# Fitting a Minibinder to a Bacterial Peroxiredoxin

A phenylalanine sat near the end of one target helix, offering a broad, oily ring to its partner. The target was a peroxiredoxin family protein from Betaproteobacteria, and the partner an 85-residue helical minibinder. All structures and binding outcomes here were computed, and none was measured in the lab.

Target sequence: MNDRLNNDQLLQDLVNRVEALEREAPKNQLALGVMSGDFEHTVAAFMVALGATTFDMEVEMFFMFSAVAALRDPNKVKKDQLDSTLGMEPPMIKFDLKKHGAMSLEELIEAAGETGVRITVCSLSMDLMGIKREELIDYPHLNFAGVAALVDMSTQSKQCWFM

Starting binder: ESFYERLKKDPEFQAVLDYLKEVREEGGRMEFLIAIGAAGIYFPKDAKDFFEFLKSFPFSPEERRELRRFEKNLEKLYRRFFKKN

Here is the predicted structure of the unmutated complex.
């Protein structure tokens, strides 16, 4: 009886320790910092994000510095204020997306939203660039935060990449 | 001529192959899998085309187990975004 109760207690203690370690383990997640706002880097970032989702990873993208301009919706800004990558024609793109039948940037962003990719935009970068929240694309998982959120997602994620 | 044999002649595809080999040798397993996923998005014409490429690539048995879920997810994504047209 006492030996059986001690074994049951040891098993419960082991279960509790395993559960605690599982809670502390990094999530099956990619944290993806996006720092460049040019068309090629933005396309590559969304391709990496979608690639990770095809292996059932969660993805959190954090847009900072000039990259925040890549999320401006060209239909929501005046023509003379447009510097959004979504409205840019890419004269010097390294890869010809049409040659391979690739998705457009708009289609990549739509797919990212449908697969649950989360986007956090750096609030300080928005302020420094004079970009208003209402100028950004309509995205189902859009959030605004500071650098502390990037640190949090990097420590909670199995993978952290910067592009 | 197989899909893979045709792609071996494409300089852009050769650059992707070289990148995948480099990631596998210098990166971790998760980095390699993410790179494979991104390549599938980059060459999206038909899931069958990409899966023919995958059959020719020398994956380990463990990597092949991971790829079964990937193939399902990529096929679903292709169906939603490429076969509508």
């Amino acid at each position: 009886m006492n030996d059986r109760l001690n074994n049951d207690q040891l098993l419960q203690d082991l279960v509790n320790r395993v559960e605690a370690l599982e809670r502390e383990a990094p999530k099956n997640q990619l944290a993806l910092g996006v720092m460049s706002g040019d068309f090629e880097h933005t396309v590559a970032a969304f391709m990496v994000a979608l690639g990770a989702t095809t292996f059932d990873m969660e993805v959190e993208m954090f847009f900072m510095f000039s990259a925040v301009a890549a999320l401006r919706d060209p239909n929501k800004v005046k023509k003379d204020q447009l510097d959004s990558t979504l409205g840019m024609e890419p004269p010097m793109i390294k890869f010809d997306l049409k040659k391979h039948g690739a998705m457009s940037l708009e289609e990549l962003i739509e797919a990212a939203g449908e697969t649950g990719v989360r986007i956090t935009v750096c609030s300080l970068s928005m302020d420094l660039m004079g970009i208003k929240r209402e100028e950004l694309i309509d995205y189902p998982h859009l959030n605004f935060a500071g650098v502390a959120a990037l640190v949090d997602m990097s420590t909670q994620s199995k993978q952290c990449w910067f592009m | 001529e197989s899909f893979y044999e045709r792609l071996k002649k494409d300089p852009e595809f050769q650059a992707v192959l070289d990148y995948l080999k480099e990631v596998r040798e210098e990166g971790g397993r998760m980095e390699f899998l993410i790179a494979i996923g991104a390549a599938g998005i980059y060459f999206p014409k038909d899931a069958k085309d990409f899966f023919e490429f995958l059959k020719s690539f020398p994956f380990s048995p463990e990597e092949r187990r991971e790829l079964r879920r990937f193939e399902k997810n990529l096929e679903k994504l292709y169906r939603r975004f490429f076969k509508k047209n």

That phenylalanine was target F55, surrounded by binder L33, I36, L67 and F70. The binder's third helix ran from target M47 to W161, a loop reached toward target G101, and the fifth helix stretched from target D56 to E114. Each candidate was built on the best design so far, the baseline, and compared with it.

## The binder's tail and the aromatic contacts

The first candidate made the substitution K83R, in the binder's tail, where lysine had no lasting target contact. With arginine present, the predicted hold tightened, and this became the baseline. R83 made no lasting contact either. Binder E66 settled against target F55, while binder R69 stopped nestling against target D56, but these shifts offered no clear explanation.

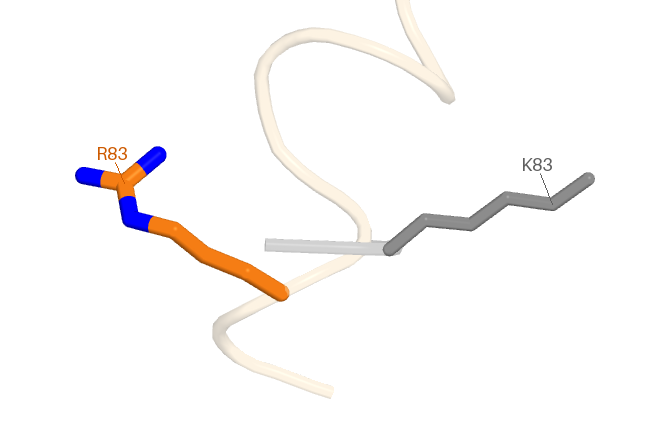
K83R, with the old binder laid onto the new pose and no target residue near enough to draw; close-ups show old side chains in gray, new ones in orange and target residues in blue. These views use one predicted model apiece and draw its polar contacts as dashes; the text follows the consensus of the predictions, so the two can differ.

Next came Y42R, E66D and R80K. Binder Y42 had rested on target M47 and F95, E66 on F55, and R80 had formed salt bridges with E110 and E114. This variant was a weaker predicted binder than the baseline. R42 kept only M47, D66 just grazed F55, and K80 paired only with E114. Any of these losses could have outweighed a new hydrogen bond from binder D10 to target H100.

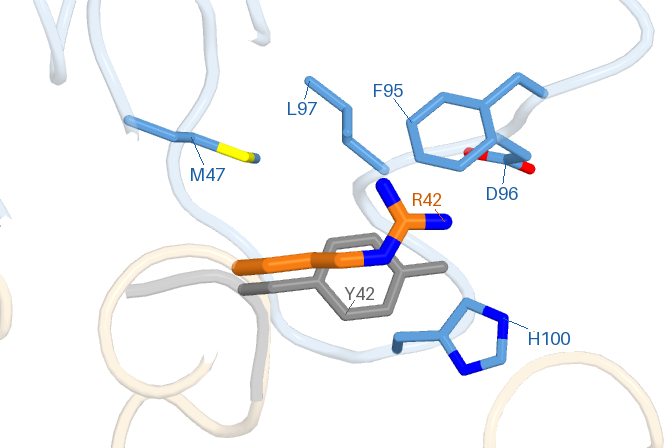
Y42R beside target M47, F95, D96, L97 and H100.

## The third and fifth helices

Another candidate combined I34M, D46Y and L77I. Binder I34 had nestled among target L30, A52, M57, Q159 and W161; D46 had no regular partner, and L77 skimmed T54, A111 and T115. The binder ended up far worse in predicted binding. It could not be placed reliably on the target. Replacing a compact, branched side chain in that hollow was a plausible cause, though not an isolated one.

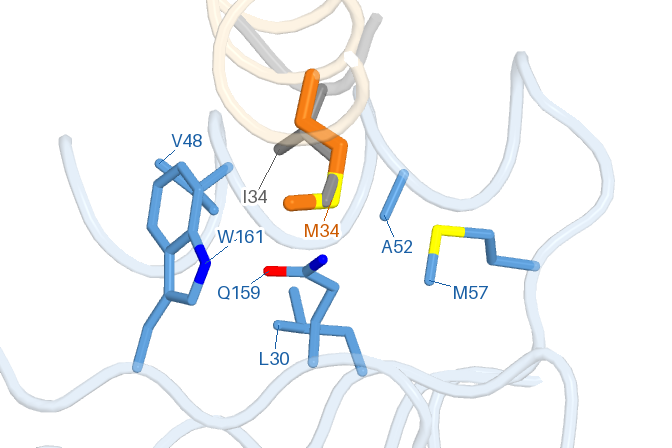
I34M among target L30, V48, A52, M57, Q159 and W161.

A38F, F70Y and L74D arrived together. Binder A38 had sat against target V48, F70 against T54 and F55, and L74 lightly against T54. Predicted affinity fell far below the baseline. No dependable bound structure emerged. Added bulk, a new hydroxyl and a charge in place of an oily side chain were all possible causes.

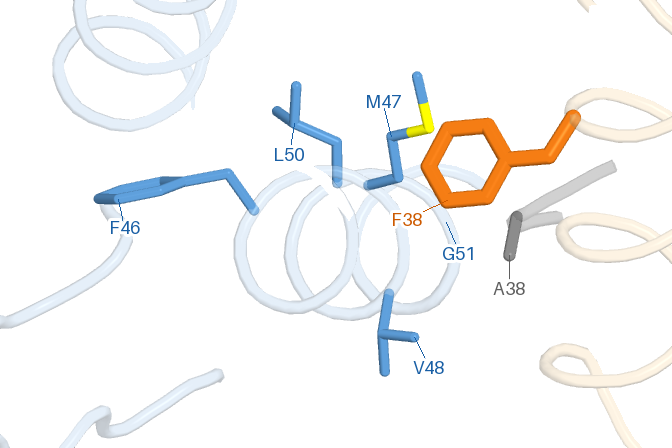
A38F, laid onto the earlier design's pose, near target F46, M47, V48, L50 and G51.

The following candidate carried Y4K, M30E and F81Y. Binder Y4 had no persistent contact, M30 touched target M57, K158 and Q159, and F81 lay across M103, E107, E110 and A111. With these substitutions, the modelled grip tightened, and all three entered the baseline. K4 stayed clear of the target and E30 kept only Q159. Y81 retained most of the ring's contacts and hydrogen-bonded to target E114, although binder R80 lost its bridge to E110. Tyrosine may have suited a patch both oily and acidic, but the credit could not be divided.

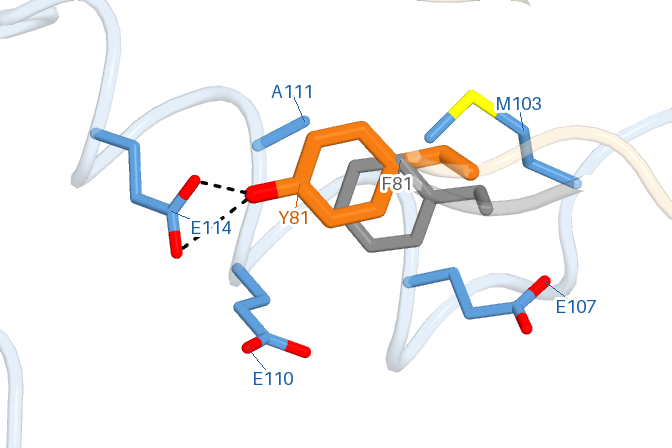
F81Y with target M103, E107, E110, A111 and E114.

A38F returned, now with R80H and R83M. Binder A38 had touched target V48, R80 had bridged to E114, and R83 had no steady partner. The variant was predicted to bind more weakly than the baseline. F38 reached both M47 and V48, so the ring could be accommodated, and M83 remained free. H80 offered E114 only a hydrogen bond in place of the salt bridge, and binder Y81 lost its own bond there. Weaker pairing with that glutamate may have contributed.

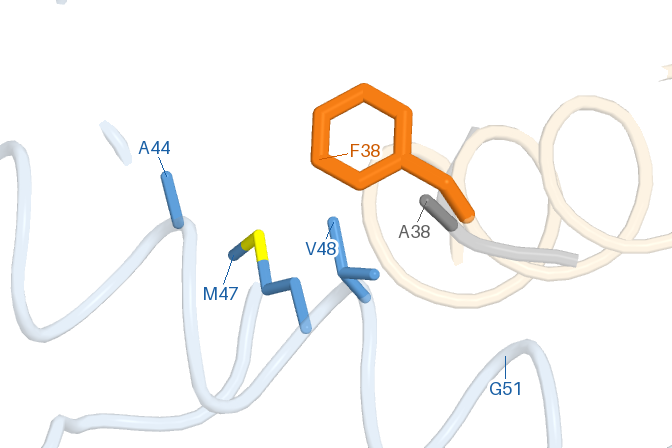
A38F against target A44, M47, V48 and G51.

Then came I34R, A38S and R80Q, at binder positions that had contacted target M57, Q159 and W161; V48; and E114, respectively. Expected binding ended up much worse. The binder's placement was too uncertain to read contacts from. Putting polar groups on oily surfaces while removing a salt-bridging charge probably made a poor match.

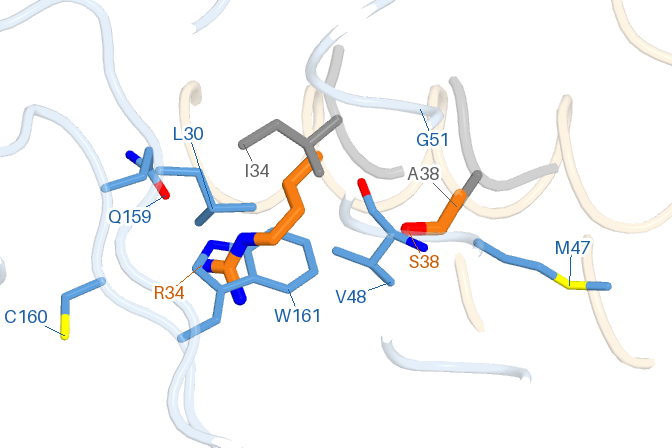
I34R and A38S, laid onto the earlier design's pose, near target L30, M47, V48, G51, Q159, C160 and W161.

F70R was tried alone, replacing the binder ring that rested on target T54 and F55. Computed affinity dropped sharply. R70 still touched F55, hydrogen-bonded to its backbone and formed a salt bridge with D56. However, binder R69 lost its own bridge to D56, and binder N73 no longer leaned on T54. The new polar contacts apparently could not replace a nonpolar ring fitted against this surface.

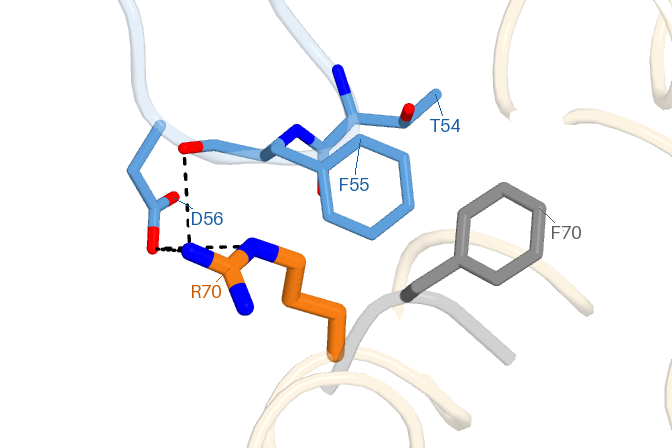
F70R, with the old binder laid onto the new pose, beside target T54, F55 and D56.

## Around the target's histidine loop

The next candidate joined D46L, R80K and F82M. Binder D46 had lacked a stable contact, R80 had paired with target E114, and F82 had rested on M103. With all three present, the predicted hold strengthened, and they were carried forward. L46 brushed H100, K80 preserved the E114 salt bridge, and M82 lightly met G101 and M103. These modest contacts did not explain the gain, and R80K had also appeared in a weaker candidate.

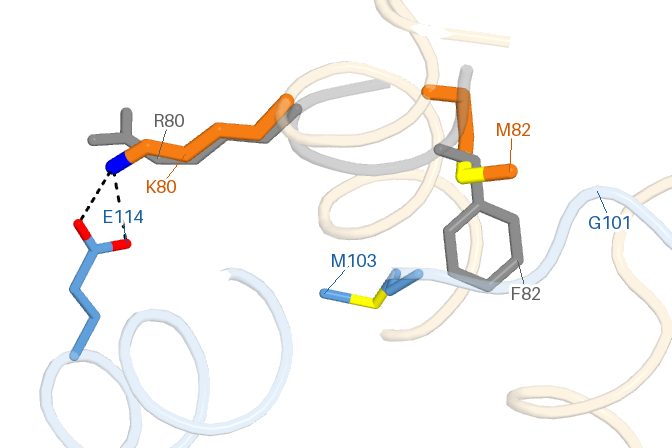
F82M and R80K near target G101, M103 and E114.

Y42R, K45G and L74S followed. In this baseline, binder Y42 touched target M47, F95, L97 and H100. K45 lay against H100 and G101, hydrogen-bonding to the backbones of K98 and H100, while L74 grazed T54. This variant was a far weaker predicted binder. R42 again kept only M47, G45 let go, and binder P44 lost H100, while S74 still grazed T54. Losing the tyrosine's broad face and loosening the loop with glycine probably undermined this region.

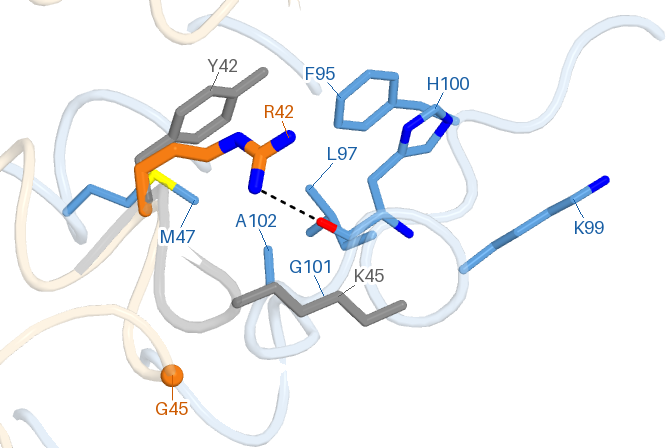
Y42R and K45G with target M47, F95, L97, K99, H100, G101 and A102.

Another set comprised G37W, Y42M and E66I. Binder G37 had skimmed target G51, T54 and F55, Y42 had spanned M47 and the histidine loop, and E66 had brushed F55. The binder came out much worse in modelled binding. No trustworthy complex was obtained. Tryptophan may have been too large for glycine's space, though either companion could also have hurt.

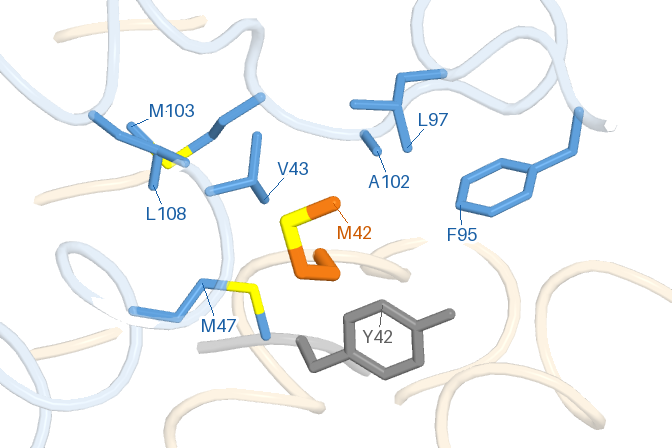
Y42M near target V43, M47, F95, L97, A102, M103 and L108.

E12S altered a residue in the binder's second helix that only brushed target H100. Predicted affinity decreased relative to the baseline. Serine brushed H100 too, but binder P44 lost its contact with that histidine and binder K45 its backbone hydrogen bond to it. The glutamate may have helped position the loop indirectly.

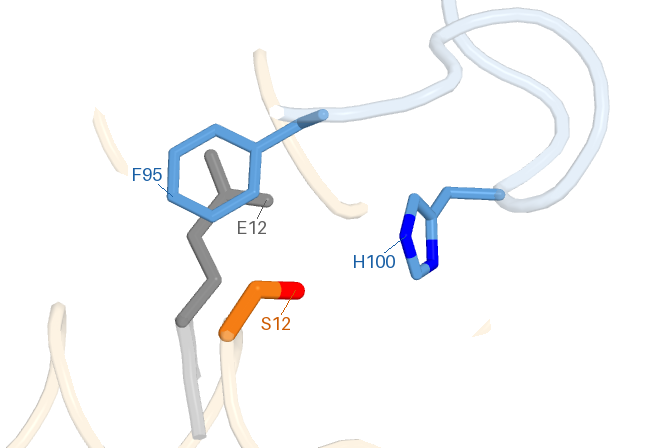
E12S near target F95 and H100.

## The phenylalanine and its flanks

I34Y, E66F and L74V were tested together. Binder I34 had fitted against target L30, M57, Q159 and W161, while E66 and L74 made glancing contact with F55 and T54, respectively. With these substitutions, the expected hold loosened greatly. The binder found no convincing position, as with methionine and arginine at 34. That pattern suggested a hollow sized for isoleucine, although position 34 was never changed alone.

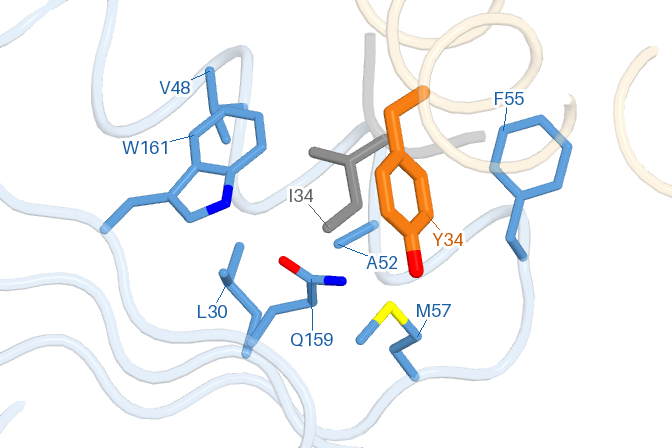
I34Y among target L30, V48, A52, F55, M57, Q159 and W161.

Next were N73Q, L74M and K80D. Binder N73 had hydrogen-bonded to target D56 and the T54 backbone, L74 had grazed T54, and K80 had bridged to E114. The variant was far weaker than the baseline in predicted binding. Q73 and M74 both rested on T54, but the hydrogen bonds at 73 vanished. D80 disengaged, binder K84 took over E114, and contacts with H100 thinned. Glutamine was perhaps too long, and aspartate likely repelled the glutamate.

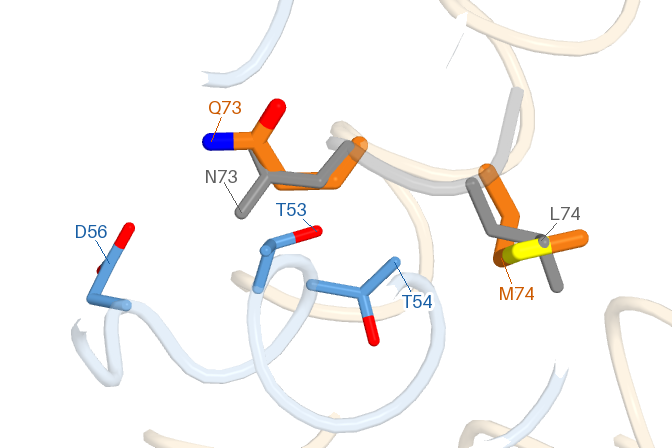
N73Q and L74M beside target T53, T54 and D56.

D10T, F70Y and N85Q made up another candidate. Binder D10 had lightly touched target K99 and H100, F70 had lain against T54 and F55, and N85 had skimmed G101. Computed binding ended up far worse. Y70 kept both partners and Q85 brushed K98 and G101, but T10 drifted away and binder P44 lost H100. The added hydroxyl may have been unwelcome near F55, though the contacts did not settle the cause.

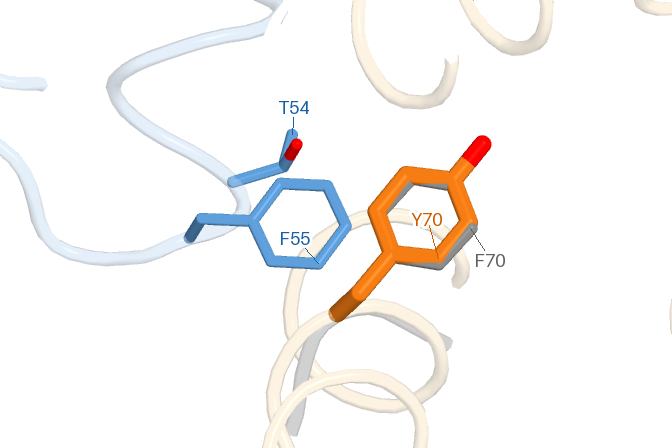
F70Y against target T54 and F55.

E66D, on its own, shortened a binder side chain that just reached target F55. Predicted affinity fell steeply. D66 actually made firmer contact with F55, while binder Y42 lost target F95, and binder F43 and P44 lost H100. Aspartate favors helices less than glutamate and may have shifted the binder. The size of the drop remained unexplained, since the earlier combination containing E66D had suffered less on a different baseline.

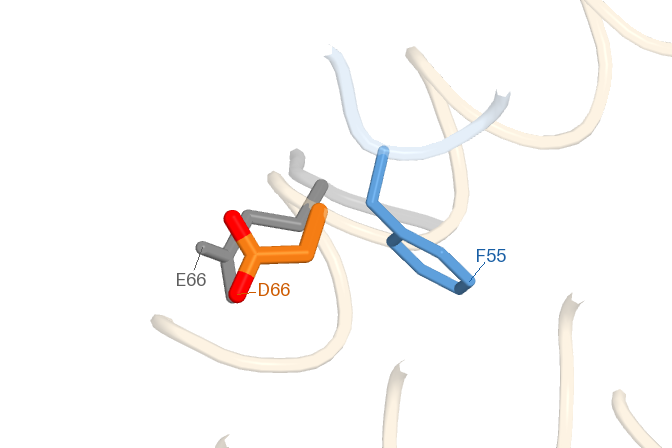
E66D beside target F55.

## What this surface wanted

The best design carried Y4K, M30E, D46L, R80K, F81Y, F82M and K83R. It was predicted to bind far better than the start, with a confidently modelled interface.

Final binder: ESFKERLKKDPEFQAVLDYLKEVREEGGREEFLIAIGAAGIYFPKLAKDFFEFLKSFPFSPEERRELRRFEKNLEKLYRKYMRKN

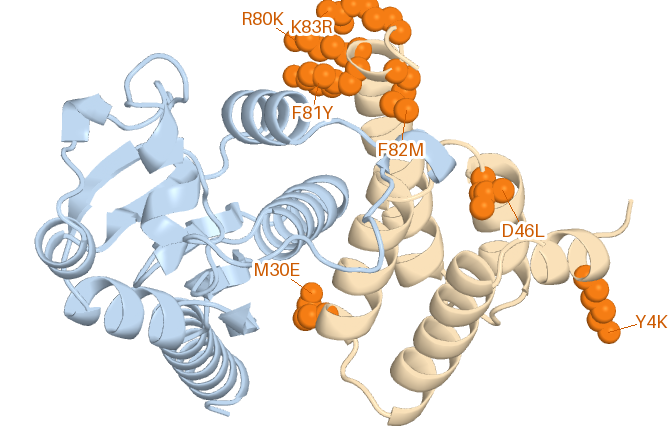
The whole final complex, with the target pale blue, the binder pale orange and side chains that differ from the start as orange spheres.

The predictions favored a nonpolar collar of binder L33, I36, L67 and F70 around target F55. Along the third helix, they favored isoleucine at 34 against target M57 and W161, small residues at 37 and 38, and I41 against M47 and L50. Binder Y42 and the F43, P44 and K45 loop held the region around target H100.

At the polar edges, the favored design paired binder R69 and N73 with target D56, E30 with K158, and a positive residue at 80 with E114, beside Y81 on the M103 and A111 patch. The clearest things to avoid, each tested alone, were arginine at 70, aspartate at 66 and serine at 12. Combined substitutions also argued, less directly, against replacing I34 or Y42, putting glycine at 45, lengthening N73 or making position 80 acidic.